Nanobody variants against YtxJ

The target is the bacillithiol system redox-active protein YtxJ from Anoxybacillus.

Target sequence: MEKVETIEQFEQIFLSHRPFLFMKHSLTCPISHRAWLEFERFTNDFPHIRAYYLHVQHARPLSQHIAEALQVKHESPQVLWVTEQGVKWHASHWNVTYEQMKKATMSAS

Starting nanobody, numbered sequentially along the chain: QLQLVESGGGLVQAGGSMRLSCAASRNVRYLAVGWHRQAPGKQRELVAKIVFTRITYADSVKGRFTISRDNTKNTVYLQMNSLKVEDTAVYYCAAREYRDGKYYWGQGTQVTVSS

Structure prediction before any mutation:
């Protein structure tokens, strides 16, 4: 999984690398730490699924851009499943789980 | 619902220039926006589109037409230079929202190029 810091980086990913998972991770939030462990475990088990993340404290303009462009309210922790047919799934807080990511990435086929 | 309103069409002599405008009800920075045209008796074709920073032109208009956007006015423009009679068509603005992937169309504006 790759860290994304700039709006330009995100736009290139969006244009060329859909579908992908994208996590908004808060470095100071215990709920986000738990969500990060779930995200990391999922992405290790499914390395063919492209996965990206930002650190909210370091990338607030990027985080705002994503919320506005994809029309998904900003939350942290938050994970989005971004496809060529749109954002097919997103979850926040306690709903960022390994099983929810597996269900979302496997269900549209 | 996303709304698109075209303006700026009309009659122009061959070799002339014209600028079309597409006003959107949502911030155009966050939309995939394109111009299409339909000549009498022909199918609608893509002319130009802008998606984030990526711009694409149909081969028939490269070097003569320029797409741009003004985020402060929620407007996308098509600057048409060196116009040819073959450019005569109804020009439509189309936009795609990234959230749901749906396309939205304007009502169209007539461009007539006379020799």
């Amino acid at each position: 999984m790759e860290k994304v810091e700039t709006i330009e980086q995100f736009e290139q990913i969006f244009l060329s690398h859909r579908p992908f998972l994208f996590m908004k991770h808060s470095l100071t939030c215990p709920i986000s730490h738990r969500a990060w462990l779930e995200f990391e475990r999922f992405t290790n088990d499914f390395p063919h699924i492209r996965a990206y993340y930002l650190h909210v404290q370091h990338a607030r303009p990027l985080s705002q851009h994503i919320a506005e462009a994809l029309q998904v309210k900003h939350e942290s922790p938050q994970v989005l499943w971004v496809t060529e047919q749109g954002v097919k799934w997103h979850a926040s807080h306690w709903n960022v789980t390994y099983e929810q990511m597996k269900k979302a990435t496997m269900s549209a086929s | 619902q996303l709304q698109l309103v075209e303006s700026g069409g009309g009659l122009v002599q061959a070799g002339g220039s014209m600028r079309l405008s597409c006003a959107a009800s949502r911030n155009v920075r966050y939309l995939a926006v394109g111009w299409h045209r339909q000549a009498p008796g022909k199918q609608r074709e893509l002319v130009a589109k802008i998606v984030f920073t990526r711009i694409t032109y149909a081969d028939s208009v490269k070097g003569r037409f320029t797409i741009s956007r003004d985020n402060t006015k929620n407007t996308v423009y098509l600057q048409m230079n060196s116009l040819k009679v073959e450019d005569t068509a109804v020009y439509y603005c189309a936009a795609r929202e990234y959230r749901d992937g749906k396309y939205y169309w304007g009502q169209g504006t007539q461009v007539t190029v006379s020799s």

All structures and outcomes here are predictions from a structural model, plausible but not verified by measurement.

1. Problem: How does Y30D/F52Y/Y98F, one change in each CDR, compare with the starting design, the first parent? Solution: It is far inferior by the score. In the parent, binder Tyr30 hydrogen-bonds to target Glu68, while binder Phe52 and Tyr98 both rest against target Phe14 and Ala69. The variant has no reliable pose. Asp30 may be repelled by target Glu68, but the three changes cannot be judged separately.

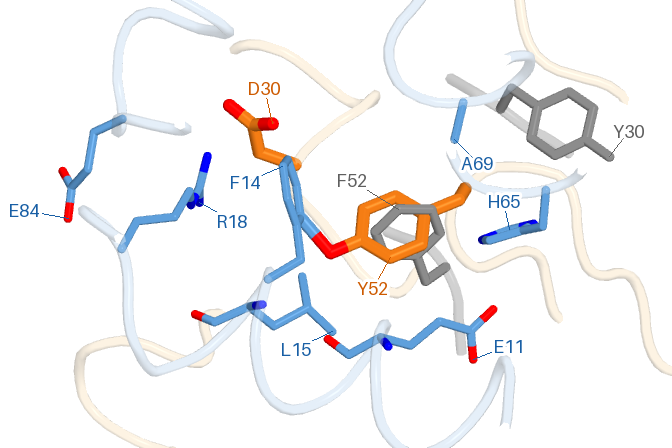
F52Y and Y30D near target Glu11, Phe14, His65 and Ala69, with old side chains gray, new ones orange and target residues blue. Dashes in these pictures mark polar contacts in a single prediction; only those that persist from model to model count as bonds in the text.

2. Problem: What does T53G in CDR2 do? Solution: It performs about the same in silico, and the parent stays. Binder Thr53 only grazes target Glu11 and Gln12, and glycine still brushes Glu11, so the side chain seems to add little. The salt bridge from binder Arg29 to target Glu11 disappears at no evident cost.

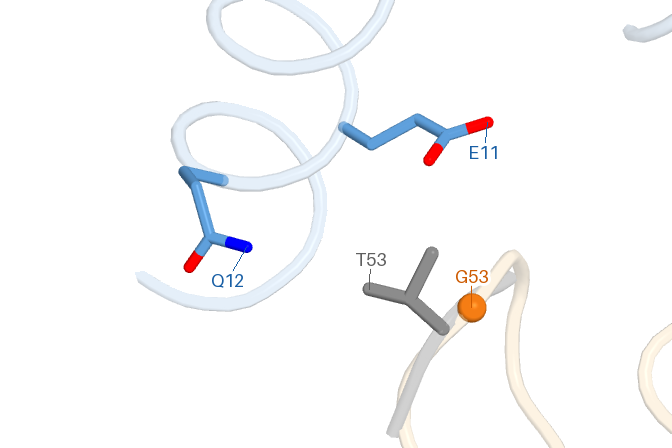
T53G beside target Glu11 and Gln12.

3. Problem: What follows when R29Q removes a charge from CDR1? Solution: The variant is predicted to bind far more weakly. Glutamine cannot reproduce the arginine's salt bridge to target Glu11, and the binder's placement becomes uncertain. Since trial 2 loses that bridge harmlessly, the bridge alone does not explain the drop.

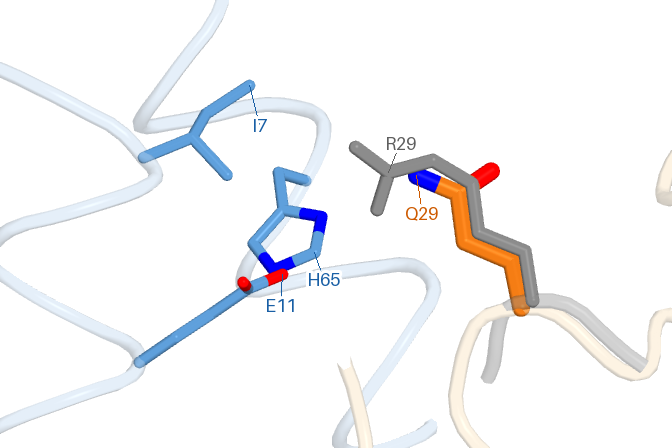
R29Q laid onto the parent's pose, near target Ile7, Glu11 and His65.

4. Problem: How does D100N, from acid to amide in CDR3, fare? Solution: It is about level by the score and is not kept. Binder Asp100 skims target Gln85, and asparagine skims Gln85 and Gly86, suggesting a peripheral position whose charge matters little. Binder Arg29 loses its salt bridge, and Tyr30 and Arg99 lose some packing, without apparent penalty.

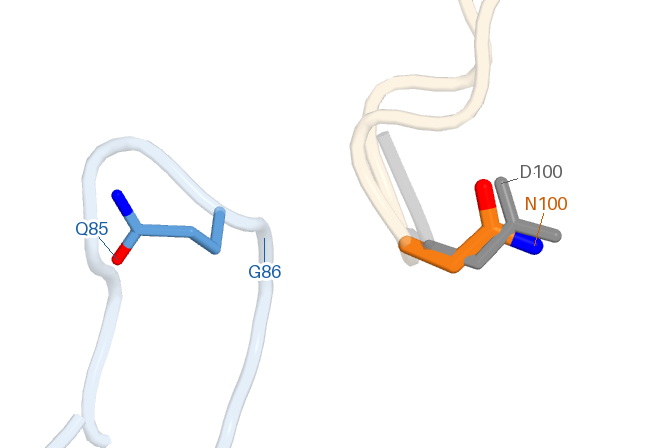
D100N beside target Gln85 and Gly86.

5. Problem: What is the effect of Y98K in CDR3? Solution: It greatly underperforms in silico. The parent's Tyr98 lies against target Phe14 and Ala69, whereas the variant has no dependable pose. A flexible, charged lysine is probably a poor substitute for a ring on this nonpolar patch.

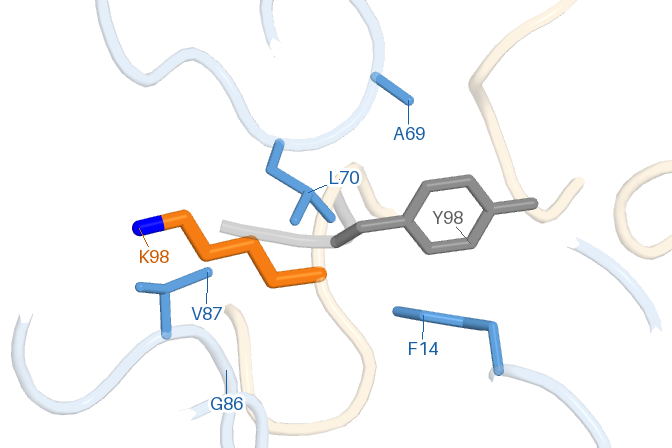
Y98K laid onto the parent's pose, near target Phe14, Ala69 and Leu70.

6. Problem: How does Y30H/F52Y/R54V, across CDR1 and CDR2, compare? Solution: Predicted binding is much weaker. The parent's Tyr30 and Phe52 cover helical target residues including Phe14, His65 and Ala69, and its Arg54 leans on target Leu15. The new contacts cannot be assigned with confidence. F52Y also appears in trial 1, but neither trial isolates its added hydroxyl.

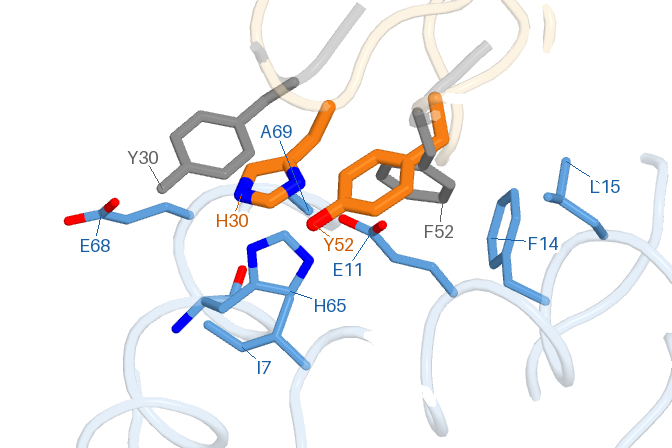
F52Y and Y30H laid onto the parent's pose, near target Glu11, Phe14, His65, Glu68 and Ala69.

7. Problem: What happens with F52L alone? Solution: It is inferior by the score. Binder Phe52 spans target Glu11, Phe14 and Ala69, and with leucine no convincing pose emerges. Leucine is still hydrophobic, so the ring's size or flat shape probably matters too.

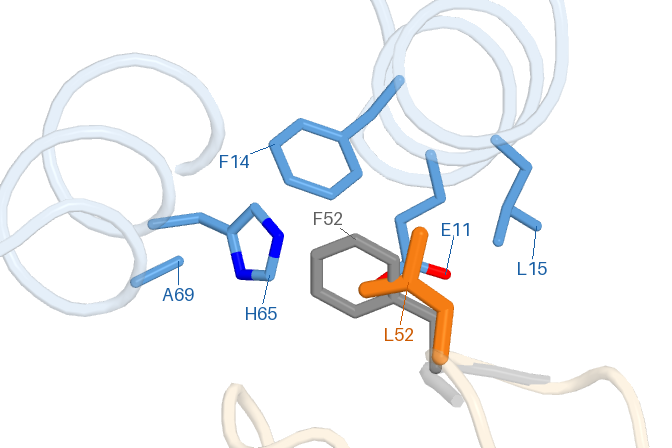
F52L laid onto the parent's pose, near target Glu11, Phe14 and Ala69.

8. Problem: What does R26A in CDR1 do? Solution: The variant underperforms the parent in silico. Binder Arg26 rests against target Gln71, and the alanine variant cannot be placed reliably. A methyl group may be too short to reach that residue, though the lost charge could also contribute.

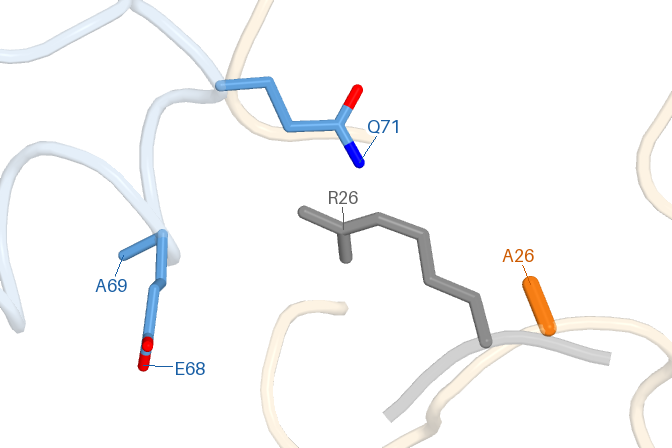
R26A near target Glu68, Ala69 and Gln71.

9. Problem: How does E97T in CDR3 fare? Solution: It is far superior by the score and becomes the parent. Binder Glu97 only brushes target Gln71, threonine makes no consistent target contact, and binder Arg29 loses its salt bridge. These contacts do not explain the gain. An effect on the loop's shape or charge is possible.

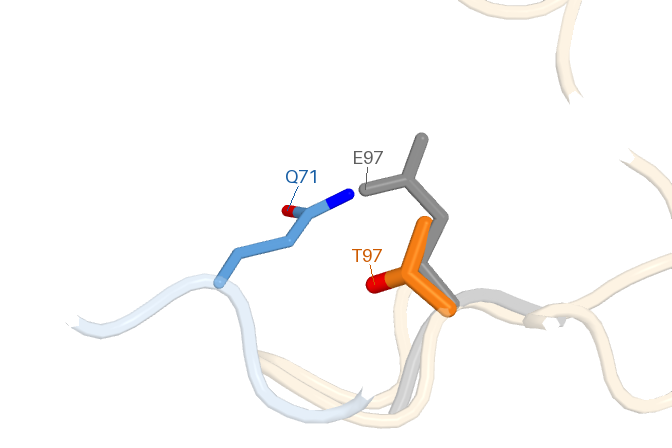
E97T beside target Gln71.

10. Problem: What follows from R99V in CDR3? Solution: The variant is predicted to bind much more weakly. Binder Arg99 lies along target Leu70, Gln71, Val72 and Val87, hydrogen-bonds to the Gln71 backbone and pairs backbone to backbone with Val87. Valine keeps only the packing against Leu70 and Gln71, probably because it lacks arginine's reach and side-chain hydrogen-bond donors. A new contact between binder Phe52 and target Leu15 does not compensate.

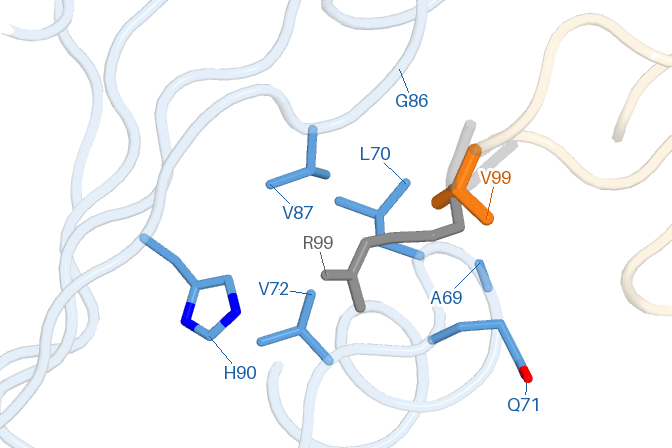
R99V among target Leu70, Gln71, Val72 and Val87.

11. Problem: How does V51L/F52M/Y98N, in CDR2 and CDR3, compare? Solution: It underperforms by a wide margin in silico. The binder adopts a different pose. Its residue 51 adds target Glu11 to its Leu15 contact, and Met52 meets target Phe10, Phe14, Ala69 and Leu70. Residue 98 leaves target Phe14 and Ala69 to hydrogen-bond with target Glu84 and the backbone from Ser16 to Arg18. These new bonds apparently cannot make up for two lost rings, although no single change is isolated.

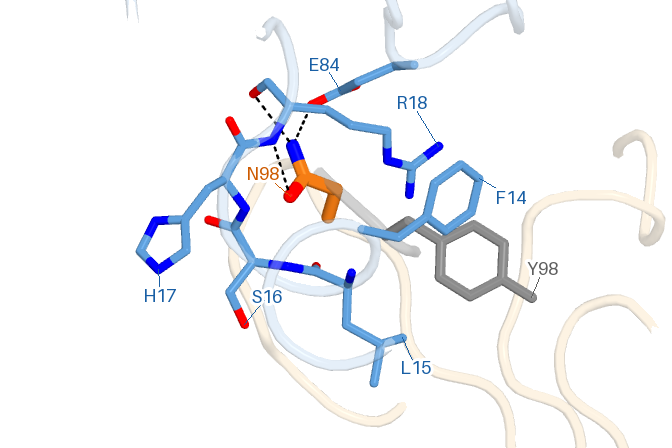
Y98N with the parent laid onto the new pose, near target Phe14, Ser16, His17, Arg18 and Glu84.

12. Problem: What is the effect of F52D? Solution: By the score, it is far inferior. The binder gives up the ring that covers target Glu11, Phe14 and Ala69, and its pose becomes uncertain. Aspartate would put a negative charge on nonpolar surface beside an acid, which may explain a steeper drop than leucine shows against its own parent.

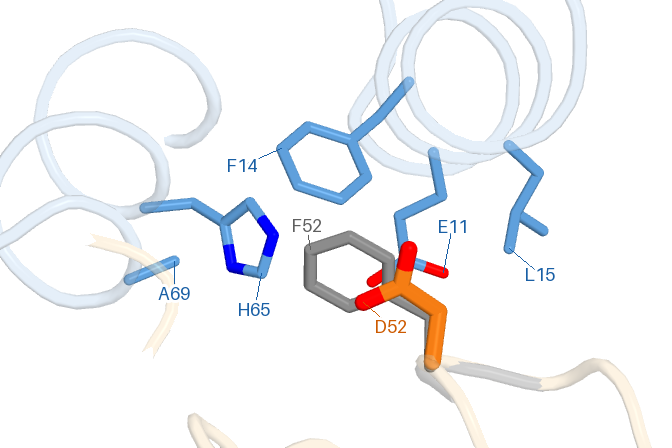
F52D laid onto the parent's pose, near target Glu11, Phe14 and Ala69.

13. Problem: What does Y30L in CDR1 do? Solution: Much weaker binding is predicted. The parent's Tyr30 sits against target Glu68 and Ala69 and hydrogen-bonds to Glu68, while the variant has no trustworthy pose. Leucine lacks both ring and hydroxyl, so either loss could matter.

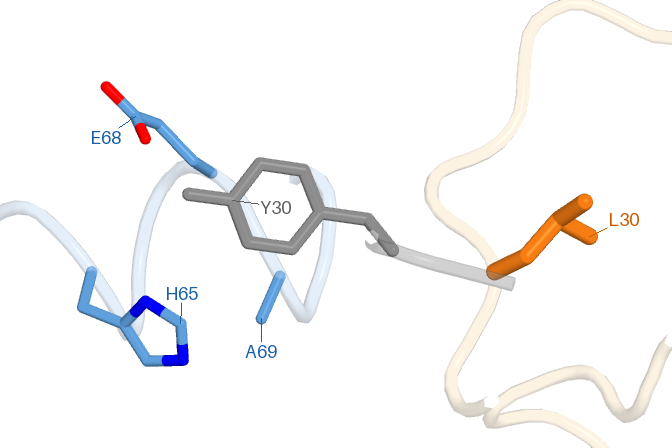
Y30L near target His65, Glu68 and Ala69.

14. Problem: How does V51E/T53S/T97E, which alters CDR2 and restores Glu97, fare? Solution: It outperforms the parent in silico, and all three changes carry forward. Binder Glu51 rests on target Leu15 as valine does, presumably through its methylene groups, and Ser53 grazes target Glu11. Binder Glu97 now hydrogen-bonds to target Gln71, and Phe52 gains contact with target Leu15. Trial 9 favors threonine at 97, so the CDR2 changes may supply the gain or alter what suits that position, but none is tested alone.

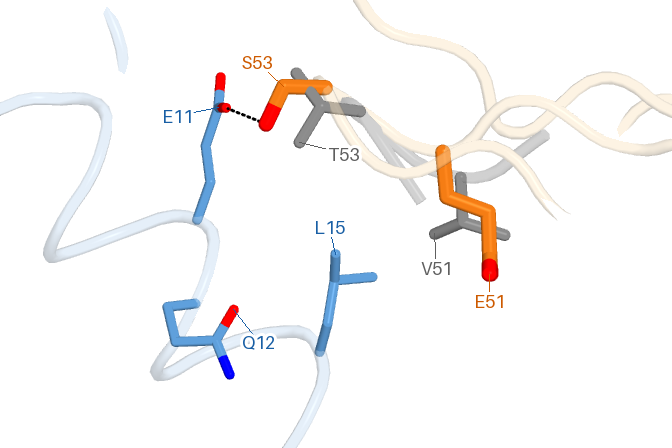
V51E and T53S beside target Glu11, Gln12 and Leu15.

15. Problem: What happens with S53G/E97D/Y103T, in CDR2 and CDR3? Solution: The variant is greatly inferior by the score. Binder Gly53 still skims target Glu11, but the shorter Asp97 loses the bond to target Gln71. Binder residue 103 has no lasting target contact in either form. Binder Arg99 loses its bond to the target's Gln71 backbone and its packing against Val72 and Val87, suggesting that the combination disturbs how CDR3 is held.

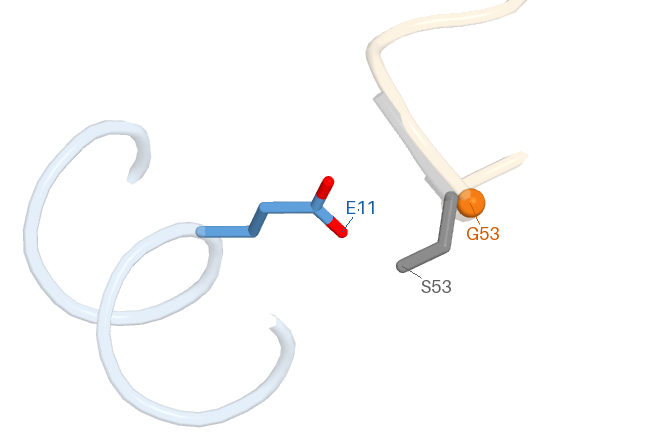
S53G beside target Glu11.

16. Problem: What does S53Y, a larger side chain in CDR2, do? Solution: Predicted binding is about unchanged, and the parent stays. Where serine only brushes target Glu11, tyrosine lies against Glu11, Gln12 and Leu15 and adds a backbone hydrogen bond with Glu11. Binder Tyr30 meanwhile loses its bond to target Glu68. The effects may cancel, or packing at this edge may add little.

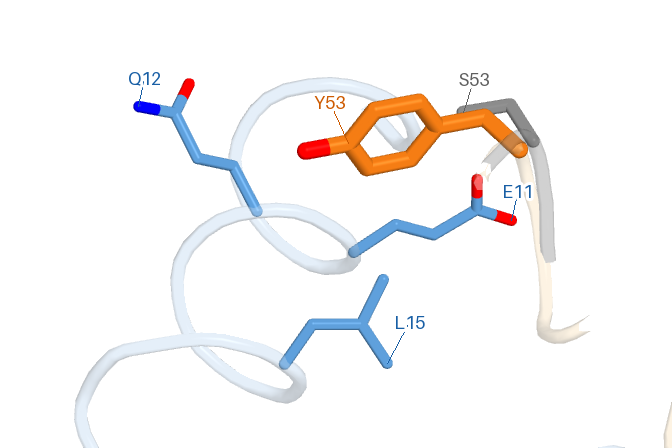
S53Y beside target Glu11, Gln12 and Leu15.

17. Problem: How does Y30M/E51I/R99V, spanning all three CDRs, compare? Solution: In silico it underperforms heavily. The changes replace the binder residues that meet the target's Glu68 helix, Leu15 and Gln71 loop, and no reliable pose remains. R99V is a likely contributor given trial 10, but the shares of Y30M and E51I are unknown.

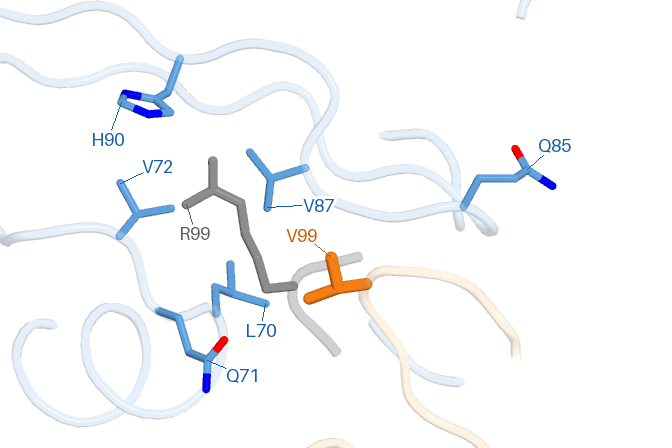
R99V near target Leu70, Gln71, Val72 and Val87.

18. Problem: What is the effect of G101Q in CDR3? Solution: The variant is predicted to bind more tightly and becomes the parent. Binder Gly101 scarcely reaches target Gln85 and Gly86, whereas glutamine settles against Gln85, plausibly extending the interface with a polar side chain suited to that loop. The gain comes despite the loss of hydrogen bonds from binder Tyr30 to target Glu68 and from binder Glu97 to target Gln71.

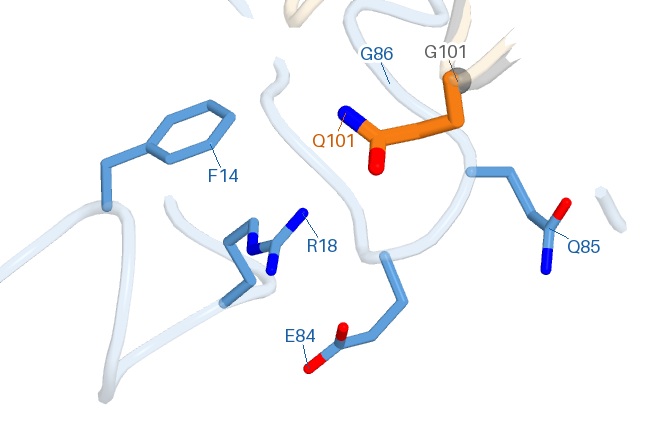
G101Q near target Glu84, Gln85 and Gly86.

The best design is the trial 18 variant. It differs from the start by V51E/T53S/G101Q, is far superior to it by the score, and has a confidently predicted interface.

Final sequence: QLQLVESGGGLVQAGGSMRLSCAASRNVRYLAVGWHRQAPGKQRELVAKIEFSRITYADSVKGRFTISRDNTKNTVYLQMNSLKVEDTAVYYCAAREYRDQKYYWGQGTQVTVSS

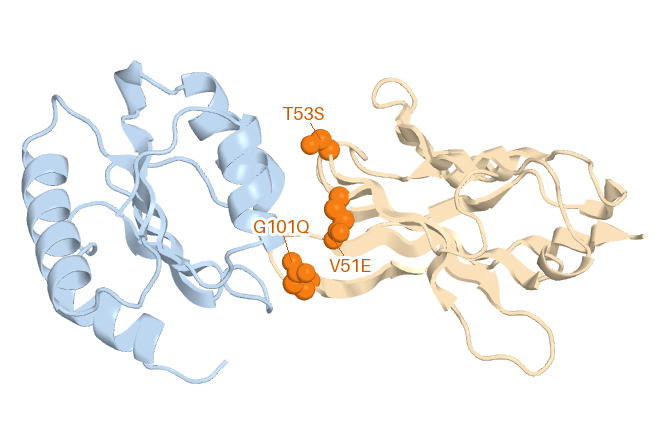
The whole final complex, with the target pale blue, the binder pale orange and the side chains of V51E/T53S/G101Q as orange spheres.

The predictions favor a binder that lays aromatic rings on the target's helices and a long side chain along the adjoining loops. In the final design, binder Tyr30 covers target His65, Glu68 and Ala69, and its packing seems more important than its hydrogen bond. Binder Phe52 spans target Glu11, Phe14, Leu15, His65 and Ala69, with Tyr98 joining it on Phe14. Binder Arg99 follows target Leu70 to Val72 and hydrogen-bonds to the backbones of Gln71 and Val87.

Around this core, the predictions favor polar side chains: Gln101 against target Gln85 and, as part of a combination, Glu51 on target Leu15 and Ser53, which in the final model hydrogen-bonds to target Glu11. Binder Arg54 bonds to target Gln12 and Ser16, though its contribution is not isolated. Binder positions 53 and 100 tolerate the single changes tried, while the preference at 97 may depend on the surrounding sequence. Binder Arg26 and Arg29 appear worth keeping, although neither is among the final contacts. The changes to avoid, by these predictions, are replacing the rings at 30, 52 or 98 with aliphatic or charged side chains and shortening Arg99.